Designing a minibinder for an SRPBCC family protein

An arginine stands out on one loop of this target, an SRPBCC family protein, placing a long, positively charged side chain in a site rich in prolines and alanines. The binder has 80 residues and meets this surface with two helices.

Target sequence: MHTFTTGRAETRSISIAAPPEAVLGVVADGGRLPEWAPAFARAARRDGDGWLVDGGAAEFRIRLRVARELGTVDILRPADPPSGAFLRVLPNEQGSELLFTLLFPGATPEEAVAGQMATVETELEAVRALSEAAAGAWGRLRSPRAPG

Starting binder: SLKARLEAELKFTKIIYEGYIVFYYILLVEYNRAVAKDDGSDLDNKAKIKEYKAFIALAKKMIKKYKPAVKKLKKQDAAN

In silico complex, binder last:
Amino acid sequence: MHTFTTGRAETRSISIAAPPEAVLGVVADGGRLPEWAPAFARAARRDGDGWLVDGGAAEFRIRLRVARELGTVDILRPADPPSGAFLRVLPNEQGSELLFTLLFPGATPEEAVAGQMATVETELEAVRALSEAAAGAWGRLRSPRAPG
Amino acid sequence: SLKARLEAELKFTKIIYEGYIVFYYILLVEYNRAVAKDDGSDLDNKAKIKEYKAFIALAKKMIKKYKPAVKKLKKQDAAN
Repeated sequence: MHTFTTGRAETRSISIAAPPEAVLGVVADGGRLPEWAPAFARAARRDGDGWLVDGGAAEFRIRLRVARELGTVDILRPADPPSGAFLRVLPNEQGSELLFTLLFPGATPEEAVAGQMATVETELEAVRALSEAAAGAWGRLRSPRAPG
Repeated sequence: SLKARLEAELKFTKIIYEGYIVFYYILLVEYNRAVAKDDGSDLDNKAKIKEYKAFIALAKKMIKKYKPAVKKLKKQDAAN
């Protein structure tokens, strides 16, 4: 007998006044994790096809599974099946919508799930700030300059 | 202010504490999957089982460390 069960899925989203490529420049680069996810990554360094992340008490290996043309970024722990954070960058008029999904085992305590999702909201705000700053710089480089 | 500093420290400490709780539950699921498929011949899977055990022990240690730290900070914050 084979039974298919689920845990809990939690998704948060944020609207970003920057094009999808600016958002992907932040979230698809594992070396930038400390800039927006410092509770997860104090530091990150490339290690082969993945990254070594300093989480404070321990160092962890992660891999990013990225499809830029689809706007998807999966930040994966070495597990079978792969497990981690699932990010989706959608065009939203002139900007972007970033979705951030975490999956929790069903037995995970409610307060811990809520705390993790509060952290996700802070991380989304940081991604927005970084992405909008990058888009502002990119726009200045591409805009015709007025004399003056 | 002292109250703003205590609230920030409480928030950060809760993030770490609750993060280790989530990590612990994720590790239990991954560990149980690896054990369930262990047939004795897959050396990579055996290495994963050993690593999961180590991370489970670490997560338990960190939960034990941070639970009273959060309680202490909650008392200090409530007093101000």

The arginine is target R77, and at the start it forms a salt bridge with binder E30. Every structure and binding outcome here is computed; none is measured. Each design mutates the incumbent, the best binder so far, and is compared with it.

Problem: F to L at position 23: keep or toss?

Solution: Toss; predicted binding worsens sharply. Binder F23, on the first helix, rests against target F60, and with leucine the binder has no reliable placement. Leucine is also hydrophobic, so the size or flat face of the ring probably matters.

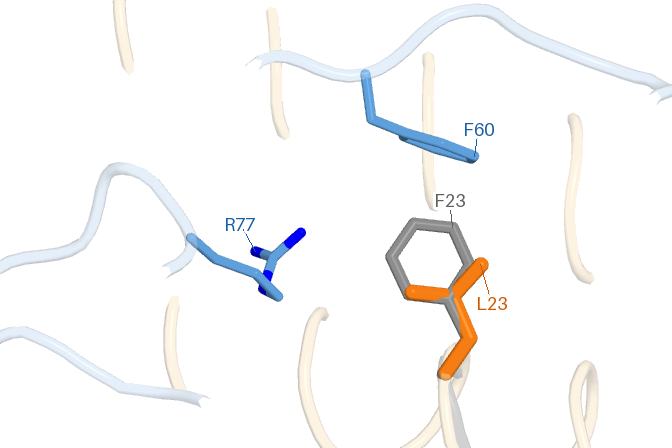
F to L at position 23, overlaid on the earlier pose, with the old side chain gray, the new one orange and target F60 and R77 blue. These views use one predicted model apiece and draw its polar contacts as dashes; the text goes by what most predictions agree on, which may be fewer bonds.

Problem: Does E to L at position 30 strengthen the binder's hold on the target?

Solution: No, predicted binding gets much weaker. Binder E30 pairs with target R77 and lies against target A79. Leucine cannot form that salt bridge, a plausible cause, although the variant's position is too uncertain to read new contacts.

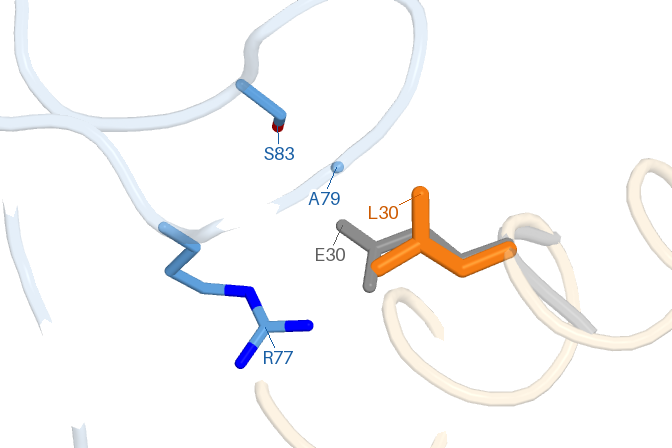
E to L at position 30, overlaid on the earlier pose beside target R77, A79 and S83.

Problem: Would R to K at position 33, with F to W at position 55, disrupt binding?

Solution: Yes, modelled binding is badly disrupted. In the incumbent, binder R33 leans on target P81, and binder F55, on the second helix, meets target F60. The variant yields no trustworthy complex. The shorter lysine, the bulkier tryptophan or both could be responsible.

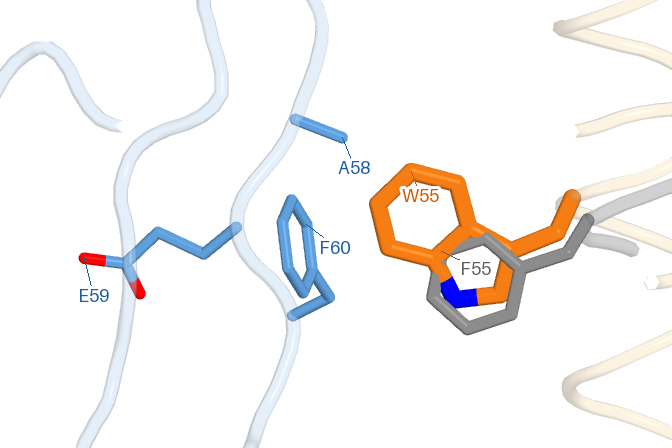
F to W at position 55, with target A58, E59 and F60.

Problem: Would the variant with E to R at position 18 bind better or worse than the incumbent?

Solution: Worse, by prediction. Binder E18 touches target A112 but sits near the like charge of target E111, so a positive residue looks attractive. Yet arginine only grazes target E111, A112 and G115. Binder F23 and F55 also leave target F60 for target R77 and A57, respectively. Reversing the charge apparently offers little when no salt bridge follows.

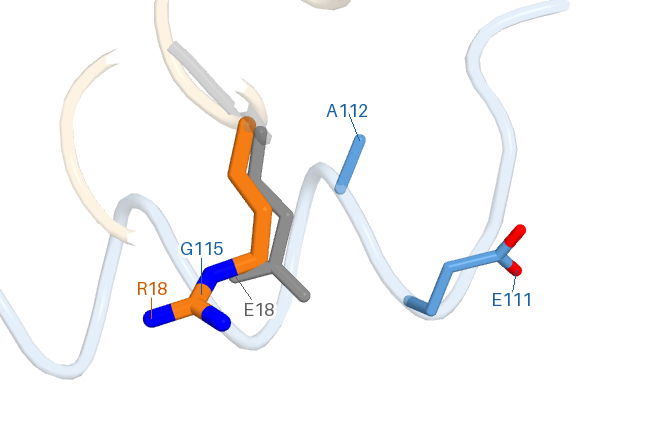
E to R at position 18, with target E111, A112 and G115.

Problem: Does I to T at position 15 do anything to binding at all?

Solution: Yes, it strengthens predicted binding, and this design becomes the incumbent. Binder I15 only skims target A39 and T119, whereas threonine settles against T119 on the target's helix. A smaller side chain may fit more comfortably here. Elsewhere, binder F23 gains contact with target R77, and binder E30 adds a hydrogen bond to target S83.

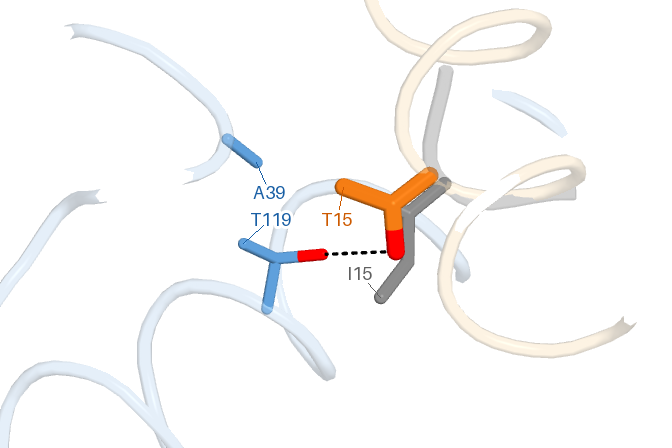
I to T at position 15, with target A39 and T119.

Problem: K to H at position 37: keep or toss?

Solution: Either. Predicted binding is about the same, so the incumbent stays. Binder K37 forms a salt bridge with target D80, while histidine finds no lasting partner. That bridge seems to contribute little, as is common for charge pairs exposed to water.

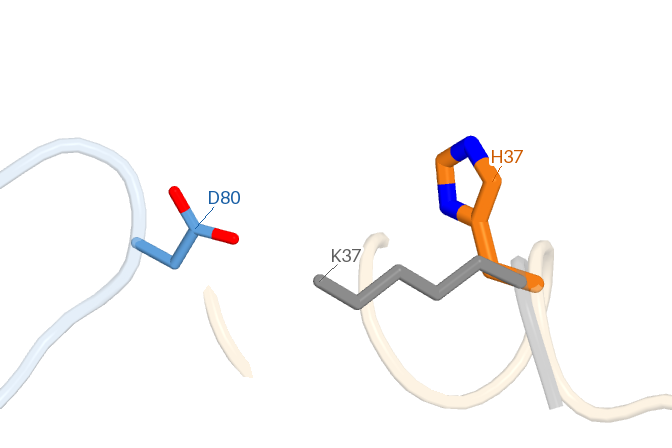
K to H at position 37, with target D80.

Problem: Does F to M at position 12, with R to K at position 33, strengthen the binder's hold?

Solution: No, computed binding gets far weaker. Neither side chain at binder position 12 touches the target steadily. Lysine at 33 keeps arginine's hydrogen bond to the backbone of target D80 but loses target P81, and binder E30 lets go of target R77 and S83. Both designs containing K33 fare badly, which casts suspicion on it, but neither tests it alone.

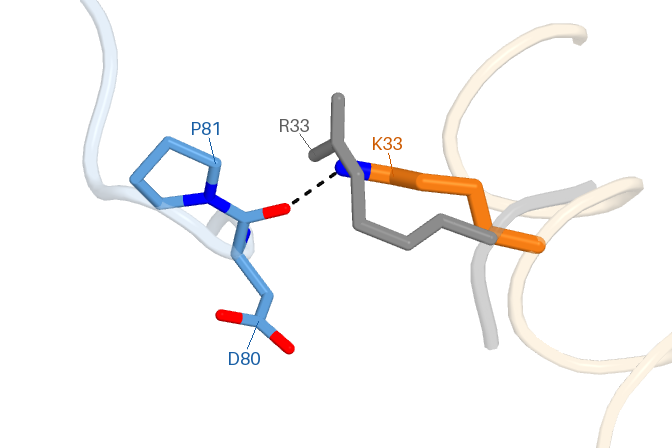
R to K at position 33, with target D80 and P81.

Problem: Would E to F at position 30, with L to M at position 58, disrupt binding?

Solution: Yes, severely, according to the prediction, and no dependable docking emerges. Phenylalanine can supply neither binder E30's salt bridge to target R77 nor its hydrogen bond to target S83. Binder L58 only brushes target A57 and A58, so position 30 is the likelier cause, though the mutations are not separated.

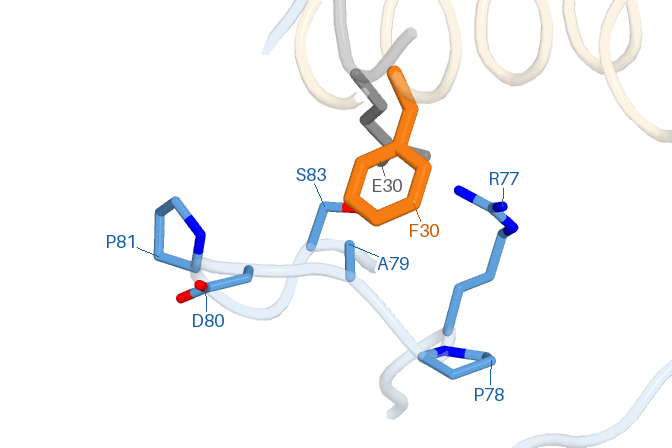
E to F at position 30, overlaid on the earlier pose beside target R77 through P81 and S83.

Problem: Would the variant with K to H at position 11 bind better or worse than the incumbent?

Solution: Neither; it is predicted to bind about equally, and K11 stays. Both side chains scarcely reach target T122, so there seems little to gain or lose.

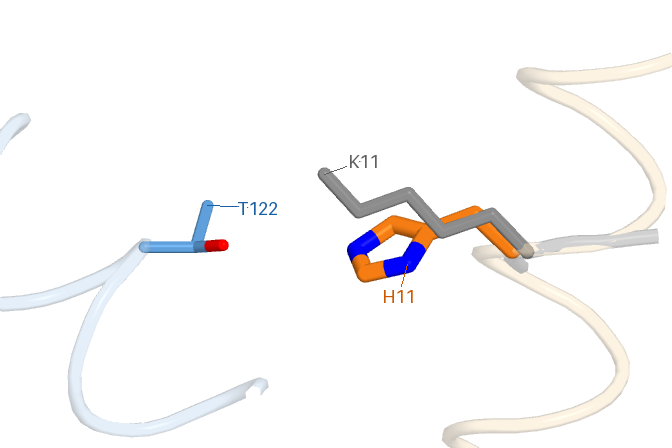
K to H at position 11, with target T122.

Problem: Does Y to L at position 52 do anything to binding at all?

Solution: Not really; it is modelled as neutral and is not carried forward. Binder Y52 lightly touches target R77, P78 and A79, and leucine grazes only the first. Binder E30 loses its contacts with target A79 and S83 but keeps its salt bridge, hinting that the charge pair is its main contribution.

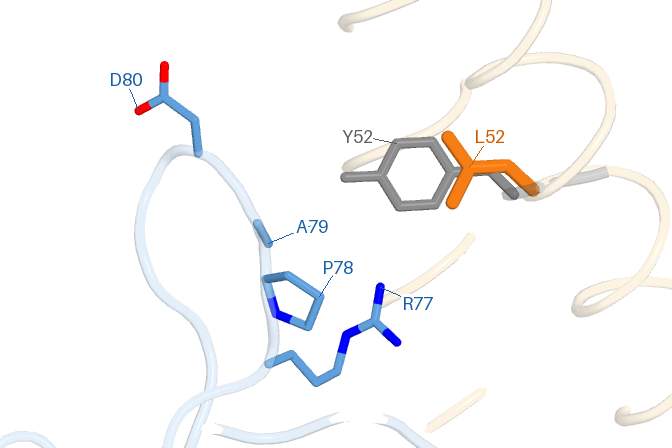
Y to L at position 52, with target R77, P78, A79 and D80.

Problem: E to Y at position 30: keep or toss?

Solution: Toss; expected binding worsens greatly. Tyrosine lies against target A79, D80 and S83 and hydrogen bonds to the backbone of target P81, but the salt bridge to target R77 is gone. The new contacts apparently cannot replace a negative charge beside that arginine, consistent with the leucine and phenylalanine designs.

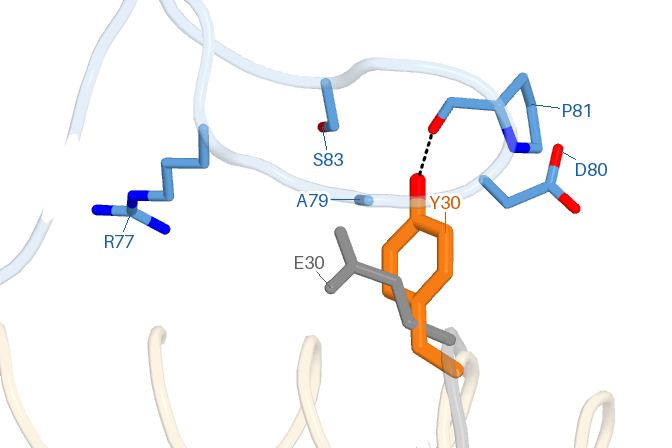
E to Y at position 30, with target R77, A79, D80, P81 and S83.

Problem: Does F to L at position 23 strengthen the hold now that the binder carries T15?

Solution: No, predicted binding again gets much weaker, with no convincing bound arrangement. In this incumbent, binder F23 rests on target R77. An aromatic face suits both another ring and arginine's flat, charged tip, which may explain why leucine falls short in both settings.

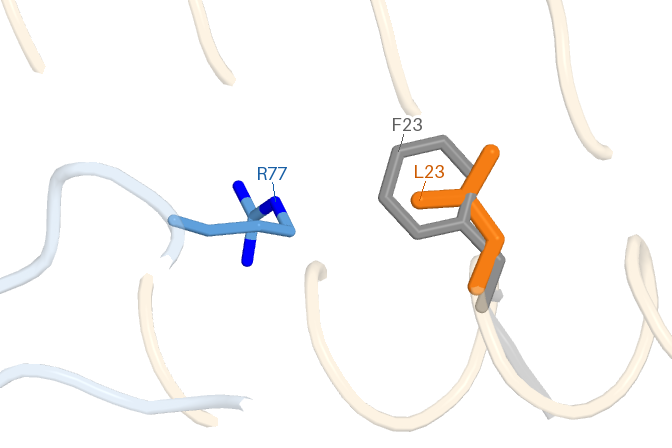
F to L at position 23, overlaid on the earlier pose beside target R77.

Problem: Would F to E at position 55 disrupt binding?

Solution: No, it enhances predicted binding, and the design becomes the incumbent, carrying T15 and E55. The binder trades hydrophobic contact with target F60 for a salt bridge to target R77, which now has a glutamate partner from each helix. That pairing probably drives the gain. Binder K11 also gains a hydrogen bond to target T122, and binder F12 settles against target P38 and A39.

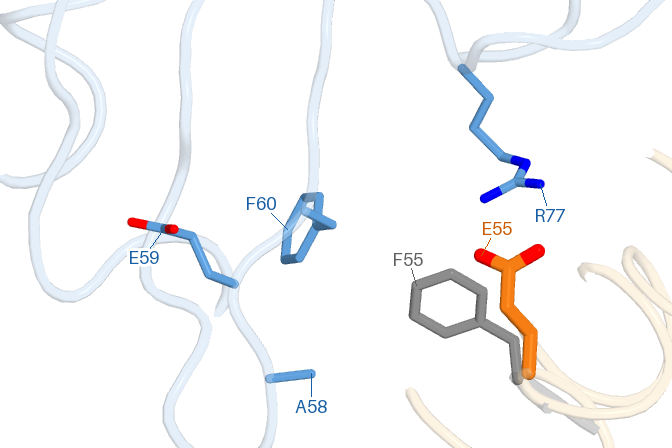
F to E at position 55, with target A58, E59, F60 and R77.

Problem: Would the variant with Y to V at position 25 bind better or worse than the incumbent?

Solution: Far worse, as modelled. Binder Y25 spreads across the target loop residues P105, A107, T108 and P109. Valine no longer reaches target P109, and binder E18 and R33 lose their packing against target G115 and P81, respectively. A broad ring seems necessary to cover this proline-rich stretch.

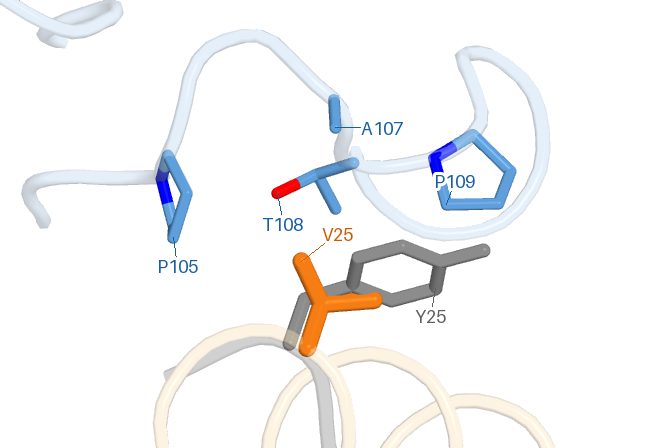
Y to V at position 25, with target P105, A107, T108 and P109.

Problem: Does K to T at position 37 do anything to binding at all?

Solution: Not really; the prediction is neutral and the incumbent stays. Like histidine, threonine gives up the salt bridge to target D80 and makes no stable replacement, further evidence that this pair is dispensable.

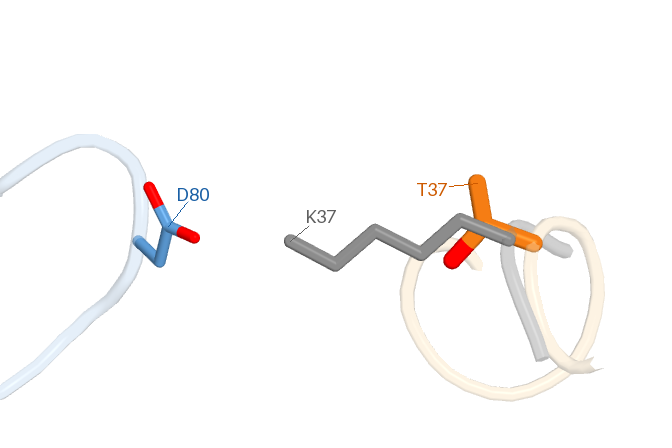
K to T at position 37, with target D80.

Problem: T to A at position 15, with E to Y at position 18: keep or toss?

Solution: Keep; predicted binding improves, and both mutations join E55 in the new incumbent. Alanine stays against target T119, though it loses threonine's hydrogen bond there and its contact with target A39. Binder E18 rests only on target G115, while tyrosine covers target E111, A112 and G115. An uncharged ring plausibly suits this helix face, where small residues leave room beside a negative charge. Binder V22 and L58 gain contact with target Q116 and A57, respectively, and binder K37 loses its salt bridge. Neither mutation can be credited alone.

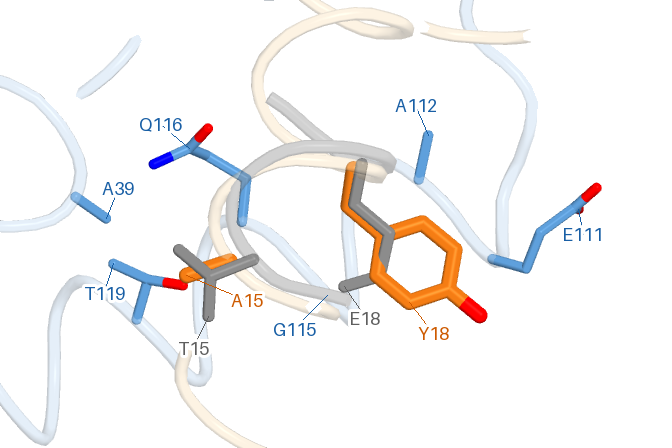
E to Y at position 18 and T to A at position 15, with target A39, E111, A112, G115, Q116 and T119.

Problem: Does K to L at position 11 strengthen the binder's hold?

Solution: No, computed binding stays roughly where it is, and the incumbent remains. Binder K11 lies against target T122 and hydrogen bonds to it, whereas leucine hardly reaches it. That interaction appears to add little.

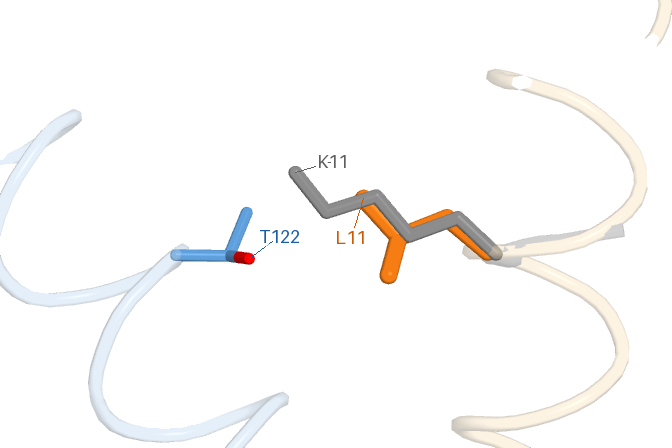
K to L at position 11, with target T122.

The best design overall differs from the start by I to A at position 15, E to Y at position 18 and F to E at position 55. It is predicted to bind far better than the start, with a confidently modelled interface.

Final binder: SLKARLEAELKFTKAIYYGYIVFYYILLVEYNRAVAKDDGSDLDNKAKIKEYKAEIALAKKMIKKYKPAVKKLKKQDAAN

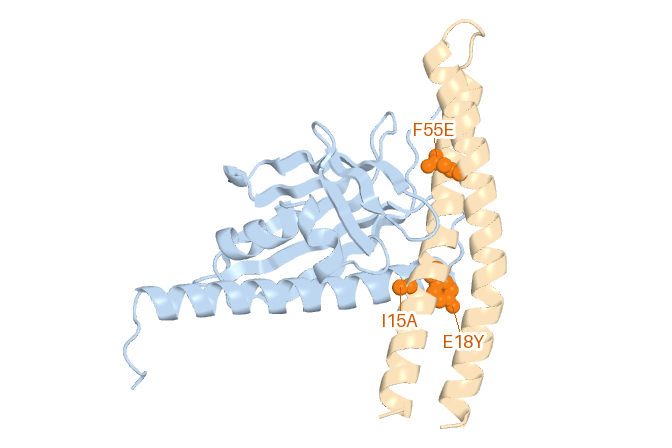
The whole final complex, with the target pale blue, the binder pale orange and side chains that differ from the start as orange spheres.

The predictions favor a binder that surrounds target R77 with glutamates at positions 30 and 55 and an aromatic ring at 23. They also favor tyrosine at binder position 25, across the target loop from P105 to P109. Against the target's helix, they prefer a small residue at binder position 15, best seen as alanine together with tyrosine at 18. Binder I21, V22, I26, V29 and M62 supply hydrophobic packing but are never varied, and binder R33 is prudent to keep, though never tested alone.

Binder positions 11, 37 and 52 tolerate the substitutions tried. The changes to avoid, by these predictions, are removing the negative charge at 30, replacing the rings at 23 or 25 with smaller aliphatic side chains, and placing arginine at 18.